A protein surface that mixes long charged side chains with aromatic and aliphatic ones poses a difficult chemical problem: a binder has to cover the nonpolar parts without burying charges unpaired. Here that surface lies on a largely helical face of the ferric uptake regulation protein from Vibrio, and the binder is an antibody Fv. Every structure and binding effect described is a computed prediction, not a measurement.

Target sequence: MDPTILEQIERICAERGVRLTPQRRRVFELICSNRRASSAYELLEQLKESEPQAKPPTVYRALDFLLEQGFIHRVESNNSFITCCSFNTQQHFFQLLICDKCGDVVELEDETLISLLANNAEKHGFKLTNNVIETHGECQACCSETK

Starting design: VH: QVQLQQSGPGLVKPSGTLSLTCAVSGALINKEVWLSWVRQSPGRGLEWIGGIFIGEGPSYSPSLKSRVTMSVDQPKNQFSLHLTSVTAADTAVYYCARLPVRSDYWGQGTLVTVSS VL: DIQLTQSPSSLSVSVGDRVTITCRASQAIDDDIAWYQQKPGKAPKLLLYAANLLKSGVPSRFSGSGSGTDFTLTISSLQPEDFATYYCQHYGDVSFFGGGTKVEIK

In silico complex, binder last:
């Protein structure tokens, strides 16, 4: 795990006037450590290793905070969570590449795609406030496996 | 849409058992759902009774723990409250709910009166 | 056991007033405080969670603040539909409600 990421979100929380409590920090650490999308249930089992009395609300409270702050993304198609690439914007315009074989997730912020989507929405009288695109496929590692 | 529908008798004799059931529609009760019972008596405001997760066991209010049992009937998509040895102090409106996270869903409320 | 003490127990106010309701915990707690609005004959309705995060669809005149033992709900400019009773809740693994604050028309 990269300790500078924790320092970043601590700094952002201080600037926003919100608290990164020990539980919120620990759940974020678990998501970062897993390197793939993690379900709330997986996170609960991991959290119980250090907090045996943890219950599902413990995890959901932390996830709601982390989502609201833009530190993690929810993968809607399988209700799991990943860390964000960038914490400096609260607008959520990005693409997720999801490997159906291994569960790896890649987050992309492509300015050309974002502009194209915004332009198309404007043509139909829509004002975009949030835009997340989930794209499913097979990652390079899974594609290169000998069968 | 998630909806919670309560059922159960509204009158219970002292020393008896209060039993209520909450039927959930629009979503399945599974291992990811935290289910609660809350009551509200005249002059006392809201009181959390307990919460339950499938497979994790219940958590109960310390003041009621010795008298309360909650259970889930997963095939019927229902969960239930049992409160034993009731007295007049247990007269209240009882709510089932999905709490506490950023979405709240409540049953319609059931007035339960404890009276001879 | 954690106890939550709300103050005041009632308020008599006018439309347009700024309303402040406090919730004090008997010991330091985390920021898992929710605020609810309840009107007569209805179930409570969530306004805020995590001390200061607004539930989707709740008007921005509602705000929350605080940490540790002292938490506050503020209504910046009271509207006619805001006359109700308000409750705080600590929603840990065992949950507790405050005693409520009735906001009435003056």
């Amino acid at each position: 795990m990269d300790p500078t990421i924790l320092e970043q979100i601590e700094r952002i929380c201080a600037e926003r006037g919100v608290r990164l409590t020990p539980q919120r920090r620990r759940v974020f650490e678990l998501i970062c450590s897993n390197r793939r999308a993690s379900s709330a249930y997986e996170l609960l089992e991991q959290l119980k290793e250090s907090e045996p009395q943890a219950k599902p609300p413990t995890v959901y409270r932390a996830l709601d905070f982390l989502l609201e702050q833009g530190f993690i993304h929810r993968v809607e198609s399988n209700n799991s969570f990943i860390t964000c690439c960038s914490f400096n914007t609260q607008q959520h315009f990005f693409q997720l590449l999801i490997c159906d074989k291994c569960g790896d997730v890649v987050e992309l912020e492509d300015e050309t795609l974002i502009s194209l989507l915004a332009n198309n929405a404007e043509k139909h009288g829509f004002k975009l406030t949030n835009n997340v695109i989930e794209t499913h496929g097979e990652c390079q590692a899974c594609c290169s496996e000998t069968k | 849409q998630v909806q919670l529908q309560q059922s159960g008798p509204g009158l219970v004799k002292p020393s008896g058992t209060l039993s209520l059931t909450c039927a959930v529609s629009g979503a399945l009760i599974n291992k990811e759902v935290w289910l609660s019972w809350v009551r509200q008596s005249p002059g006392r405001g809201l009181e959390w009774i307990g919460g339950i997760f499938i497979g994790e066991g219940p958590s109960y209010s310390p003041s009621l723990k010795s008298r309360v049992t909650m259970s889930v009937d997963q095939p019927k998509n229902q969960f239930s409250l049992h409160l034993t040895s009731v007295t007049a102090a247990d007269t209240a409106v009882y709510y089932c709910a999905r709490l506490p996270v950023r979405s709240d869903y409540w049953g319609q409320g059931t007035l339960v009166t404890v009276s001879s | 056991d954690i106890q939550l003490t709300q103050s005041p127990s009632s308020l008599s106010v006018s439309v347009g007033d700024r309303v402040t309701i406090t919730c004090r915990a008997s010991q330091a707690i985390d920021d898992d405080i929710a605020w609810y609005q309840q009107k007569p004959g209805k179930a409570p309705k969530l306004l805020l969670y995590a001390a200061n995060l607004l539930k989707s669809g709740v008007p921005s005149r509602f705000s929350g603040s605080g940490s540790g033992t002292d938490f506050t709900l503020t209504i910046s400019s009271l509207q006619p539909e805001d006359f109700a009773t308000y409750y705080c809740q600590h929603y840990g693994d065992v949950s507790f409600f405050g005693g409520g604050t009735k906001v009435e028309i003056k």

Numbering runs sequentially along each chain. Antibody residues are marked heavy-chain or light-chain, and all others belong to the target.

Round 1 makes the replacement light-chain Tyr91Arg in CDR-L3. The tyrosine lies against target Arg61 and hydrogen-bonds to it through the backbone. The variant is expected to be a weaker binder than the start. Its position on the target is uncertain, but a positive charge beside Arg61 is a plausible source of repulsion.

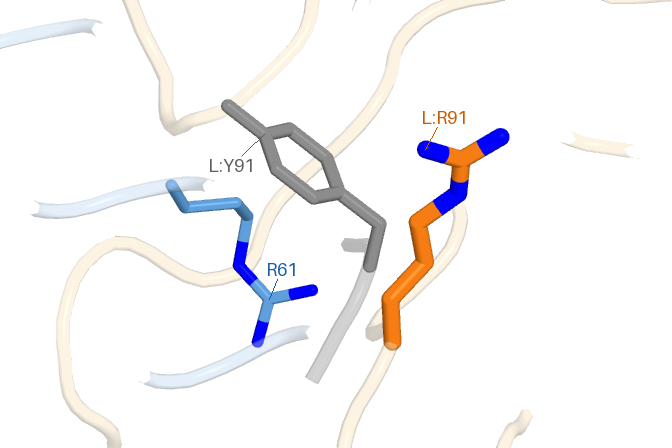
Light-chain Tyr91Arg near target Arg61, with the old side chain gray, the new one orange and target residues blue. Dashes in these pictures mark polar contacts in a single prediction; a bond that most other predictions lack is treated as absent in the text.

Round 2 tries light-chain Leu53Phe in CDR-L2, where the leucine rests against target Glu68. The calculation disfavors it. No reliable binding geometry emerges, though a rigid ring may fit this spot less well than a branched aliphatic chain.

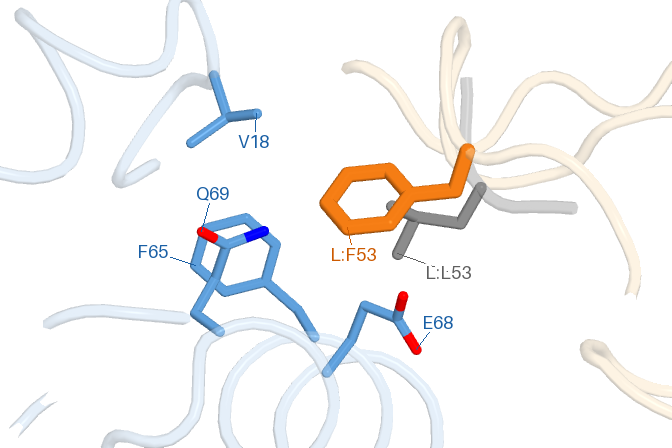
Light-chain Leu53Phe with target Val18, Phe65, Glu68 and Gln69.

Round 3 combines light-chain Asp31Thr + Leu53Tyr. The aspartate, in CDR-L1, forms a salt bridge with target Arg19, and the leucine touches Glu68. The result is a predicted loss, with the complex poorly defined. Threonine cannot keep the ion pair and tyrosine brings another ring to light-chain position 53, so either could be responsible.

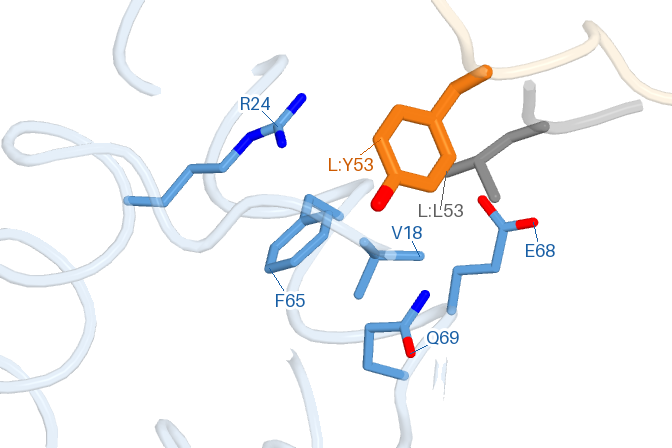
Light-chain Leu53Tyr with target Val18, Arg24, Phe65, Glu68 and Gln69.

Round 4 is heavy-chain Arg102Tyr + light-chain Tyr91Asp. The arginine, in CDR-H3, lies along target Asp64 and pairs with its charge, while the tyrosine meets Arg61. A weaker binder is expected, and its contacts cannot be trusted. An aspartate might seem suited to Arg61, but this pair gives up both a salt bridge and an aromatic surface, which may outweigh any new attraction.

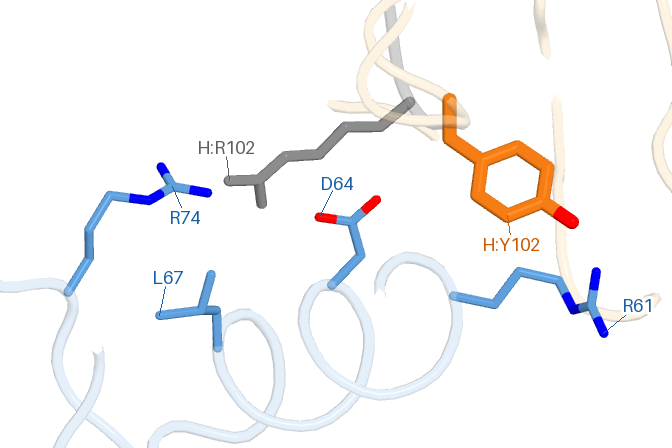
Heavy-chain Arg102Tyr with target Arg61, Asp64, Leu67 and Arg74.

In round 5 the replacements are heavy-chain Glu32Asp + Arg102Leu. The glutamate, in CDR-H1, leans on target Tyr60, and the arginine pairs with Asp64. This combination is disfavored by the calculation and yields no dependable model. Aspartate has less reach and leucine has no charge to offer Asp64, but their effects cannot be separated.

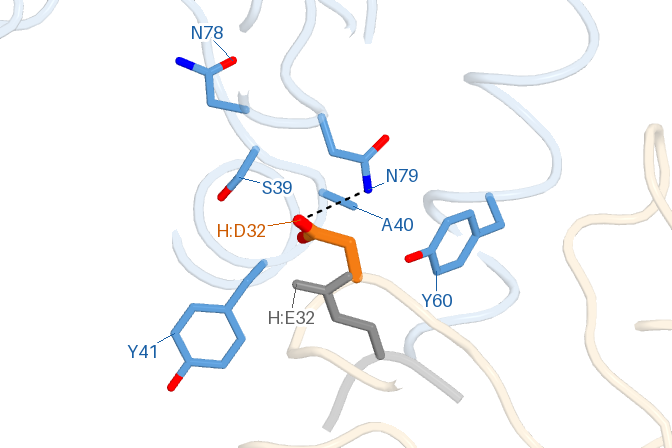
Heavy-chain Glu32Asp with target Ser39, Ala40, Tyr41, Tyr60, Asn78 and Asn79.

Round 6 tests light-chain Leu53Val, changing the residue beside target Glu68. It comes out as a predicted loss. The arrangement is unresolved, though valine may simply be too short to reach the surface that leucine touches.

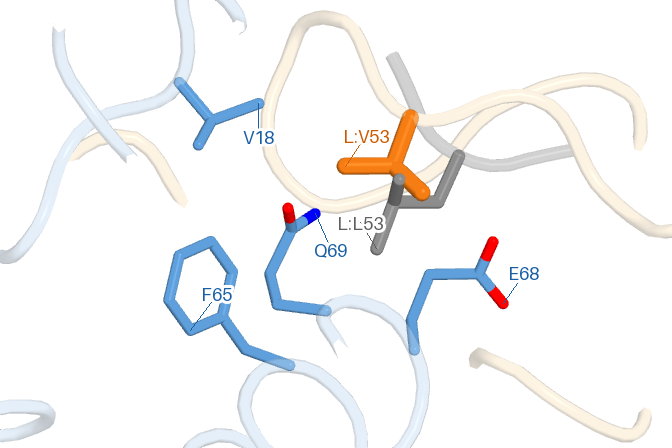
Light-chain Leu53Val with target Val18, Phe65, Glu68 and Gln69.

Round 7 makes light-chain Asp32Thr. This CDR-L1 aspartate forms salt bridges with target Arg24 and Arg61 and also sits against the latter. The variant is expected to bind more weakly. It cannot be placed with confidence, but a neutral threonine would presumably leave these arginines short of a counter-charge.

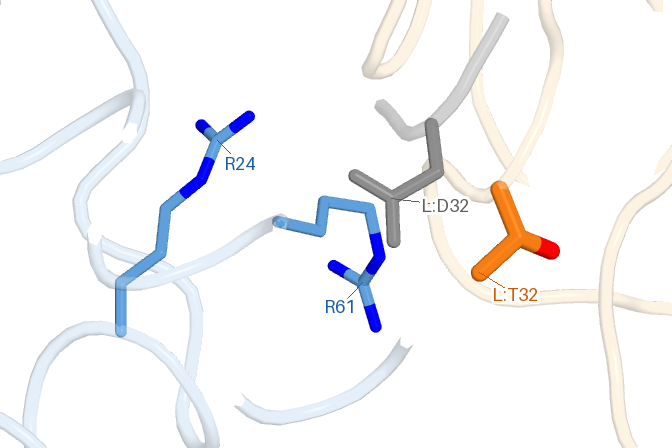
Light-chain Asp32Thr with target Arg24 and Arg61.

Round 8 introduces light-chain Gly92Tyr in CDR-L3, where the glycine only grazes target Arg61. The calculation disfavors the replacement and settles on no clear geometry. The ring may crowd the interface, or the loop may need glycine's backbone freedom.

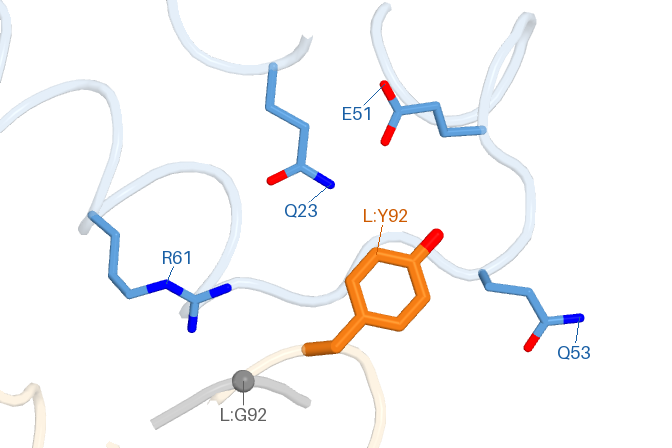
Light-chain Gly92Tyr with target Gln23, Glu51, Gln53 and Arg61.

Round 9 joins heavy-chain Phe53Ile + light-chain Asp93Asn. The phenylalanine, in CDR-H2, covers target Pro56, Pro57 and Tyr60. The aspartate touches Lys55, hydrogen-bonds to Thr58 and forms a salt bridge with Arg61. A loss is predicted, and the new contacts are uncertain. Prolines sit well against aromatic faces and arginine pairs well with carboxylates, so either change could be costly. The starting design remains the best design so far.

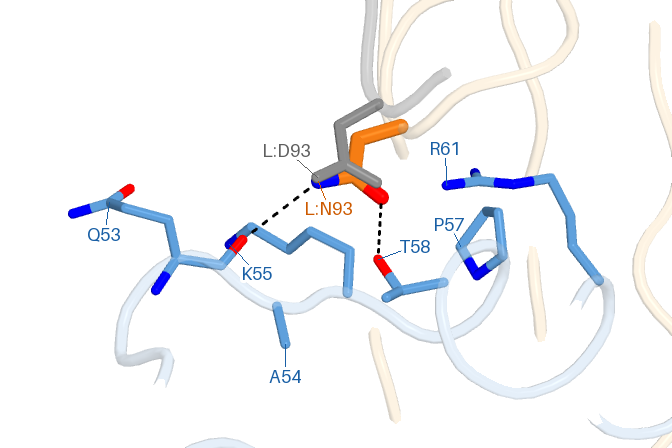
Light-chain Asp93Asn with target Gln53, Ala54, Lys55, Pro57, Thr58 and Arg61.

Round 10 brings heavy-chain Pro100Gly + light-chain Leu53Ile. The proline, in CDR-H3, has no persistent target contact, and the leucine rests on target Glu68. This variant is expected to be a stronger binder, and both replacements are carried forward. The antibody shifts on the target. The glycine just brushes Tyr60 and Arg61, while the isoleucine reaches Val18 and Phe65 as well as Glu68.

Elsewhere, heavy-chain Val33 gains a backbone hydrogen bond to Tyr60, heavy-chain Trp34 meets Pro56, and heavy-chain Phe53 meets Tyr41. In exchange, heavy-chain Glu56 leaves Pro56, heavy-chain Arg102 no longer lies along Asp64, and light-chain Asp32 loses its salt bridge with Arg24. Glycine may let CDR-H3 relax into a better fit, and isoleucine may suit the nonpolar patch, but neither is tested alone.

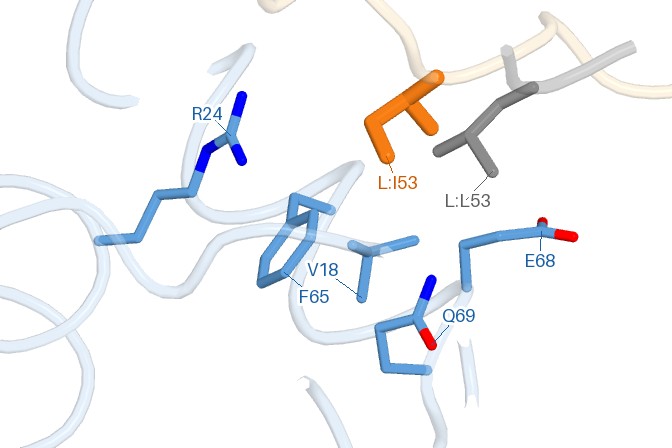
Light-chain Leu53Ile with target Val18, Arg24, Phe65, Glu68 and Gln69.

Round 11 applies heavy-chain Val101Leu + light-chain Ala50Trp to this new design. The valine now nestles among target Tyr60, Leu63, Arg74 and Phe81, with a backbone hydrogen bond to Arg74. The alanine makes only glancing contact with Arg24. The predicted loss is large, and no credible complex is found. Both replacements add bulk, so overcrowding at either site is a reasonable guess.

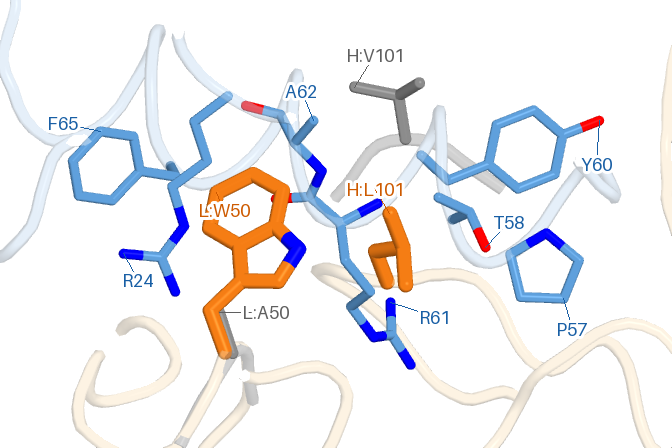
Heavy-chain Val101Leu + light-chain Ala50Trp laid onto the earlier design's pose, with target Arg24, Pro57, Thr58, Tyr60, Arg61, Ala62 and Phe65.

Round 12 makes heavy-chain Leu28Ser at a CDR-H1 position with no lasting target contact. The calculation favors it, and it becomes part of the best design so far. Serine makes no steady contact either, so the interface does not explain the gain. An indirect effect on the loop is possible.

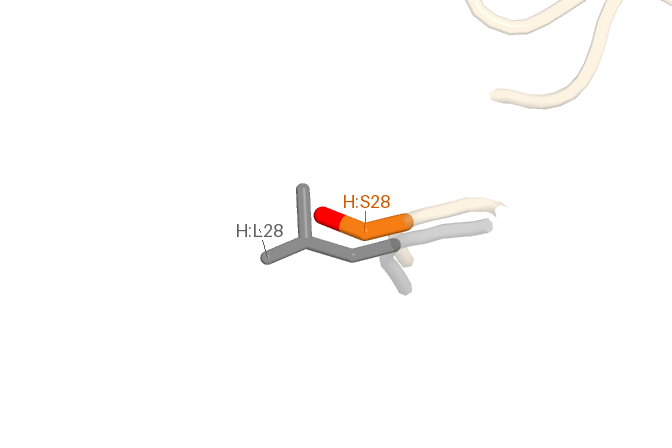
Heavy-chain Leu28Ser, with no target residue close enough to be drawn.

Round 13 pairs heavy-chain Glu56Gly + light-chain Asp93Asn. The glutamate, in CDR-H2, forms salt bridges with target Lys48 and Lys55, and the aspartate now lies against Gln53. A much weaker binder is expected. Glycine holds no regular contact, the asparagine touches Lys55, and heavy-chain Val101 loses its packing against Arg74. Heavy-chain Glu32 gains hydrogen bonds to Ser39 and to the backbone of Ala40 and Tyr41, apparently too little to compensate. Removing negative charge near the lysines is a likely cause, although the replacements are not separated.

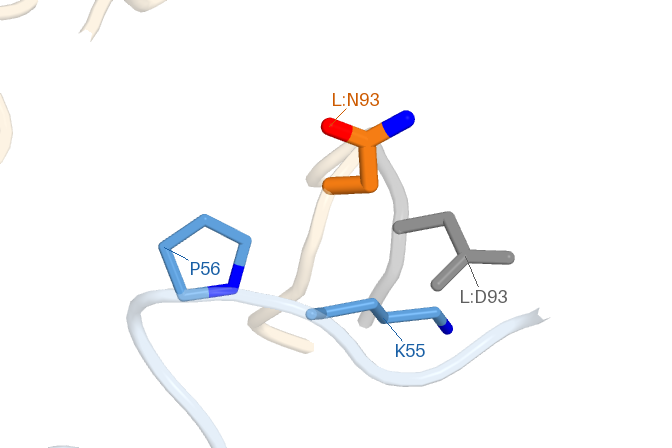
Light-chain Asp93Asn with target Lys55 and Pro56, the old binder laid onto the new pose.

Round 14 tries heavy-chain Val101Ile, at the residue surrounded by target Tyr60, Leu63, Arg74 and Phe81. It is strongly disfavored by the calculation, and the binding mode becomes uncertain. Isoleucine adds just one carbon, which suggests a pocket with little spare room. That reading also fits the leucine variant of round 11.

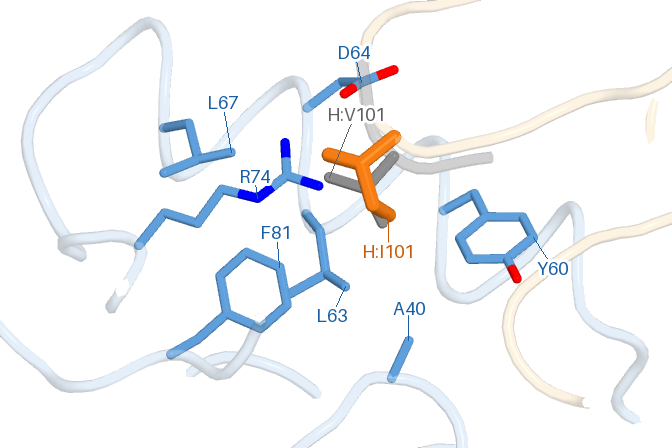
Heavy-chain Val101Ile with target Ala40, Tyr60, Leu63, Asp64, Leu67, Arg74 and Phe81.

Round 15 makes heavy-chain Asp104Glu in CDR-H3, where the aspartate forms a salt bridge with target Arg61. The result is a predicted gain, and the replacement is kept. Glutamate preserves the salt bridge, and light-chain Tyr36, in the framework, gains a hydrogen bond to the same arginine. The longer side chain may hold Arg61 where the tyrosine can also reach it.

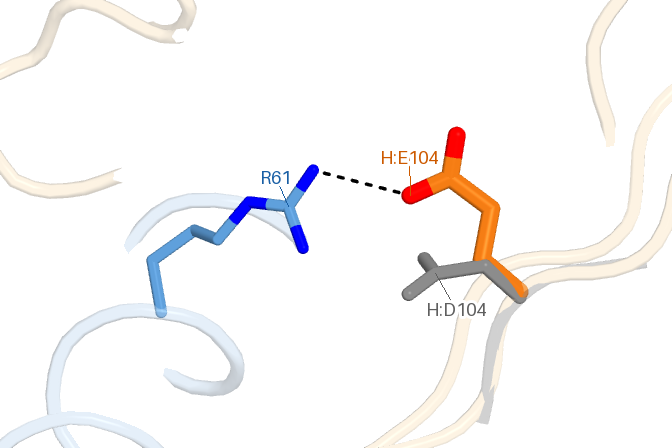
Heavy-chain Asp104Glu with target Arg61.

The best design overall carries heavy-chain Leu28Ser + Pro100Gly + Asp104Glu and light-chain Leu53Ile. It is expected to be a far stronger binder than the start, and its interface is modelled with confidence.

Final design: VH: QVQLQQSGPGLVKPSGTLSLTCAVSGASINKEVWLSWVRQSPGRGLEWIGGIFIGEGPSYSPSLKSRVTMSVDQPKNQFSLHLTSVTAADTAVYYCARLGVRSEYWGQGTLVTVSS VL: DIQLTQSPSSLSVSVGDRVTITCRASQAIDDDIAWYQQKPGKAPKLLLYAANILKSGVPSRFSGSGSGTDFTLTISSLQPEDFATYYCQHYGDVSFFGGGTKVEIK

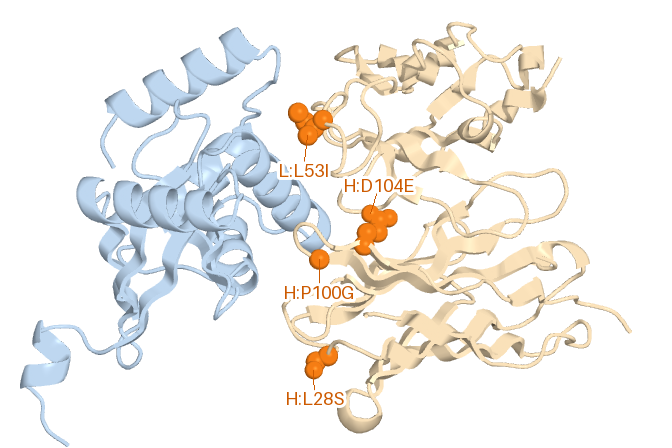
The whole final complex, with the target pale blue, the binder pale orange and the side chains that differ from the start as orange spheres.

The predictions favor a binder that surrounds target Arg61 with a carboxylate and aromatic rings: heavy-chain Glu104 and light-chain Tyr36, Tyr49 and Tyr91. Acidic residues answer the other basic side chains, with light-chain Asp31 at Arg19, light-chain Asp32 paired again with Arg24, and heavy-chain Glu56 at Lys48 and Lys55. Heavy-chain Arg102 supplies the opposite charge, now to Glu68.

In the nonpolar regions, the favored design sets heavy-chain Trp34 and Phe53 over the surface formed by target Tyr41, Leu44, Pro56 and Pro57, and light-chain Ile53 against Val18. The pocket at Tyr60, Leu63, Arg74 and Phe81 appears to want a side chain as compact as heavy-chain Val101, preceded here by a flexible glycine. The calculations argue against enlarging that valine, adding rings at light-chain positions 53 or 92, placing a positive charge beside Arg61, or removing the acids that face the target's arginines and lysines, though several of these cautions rest on paired replacements or uncertain structures.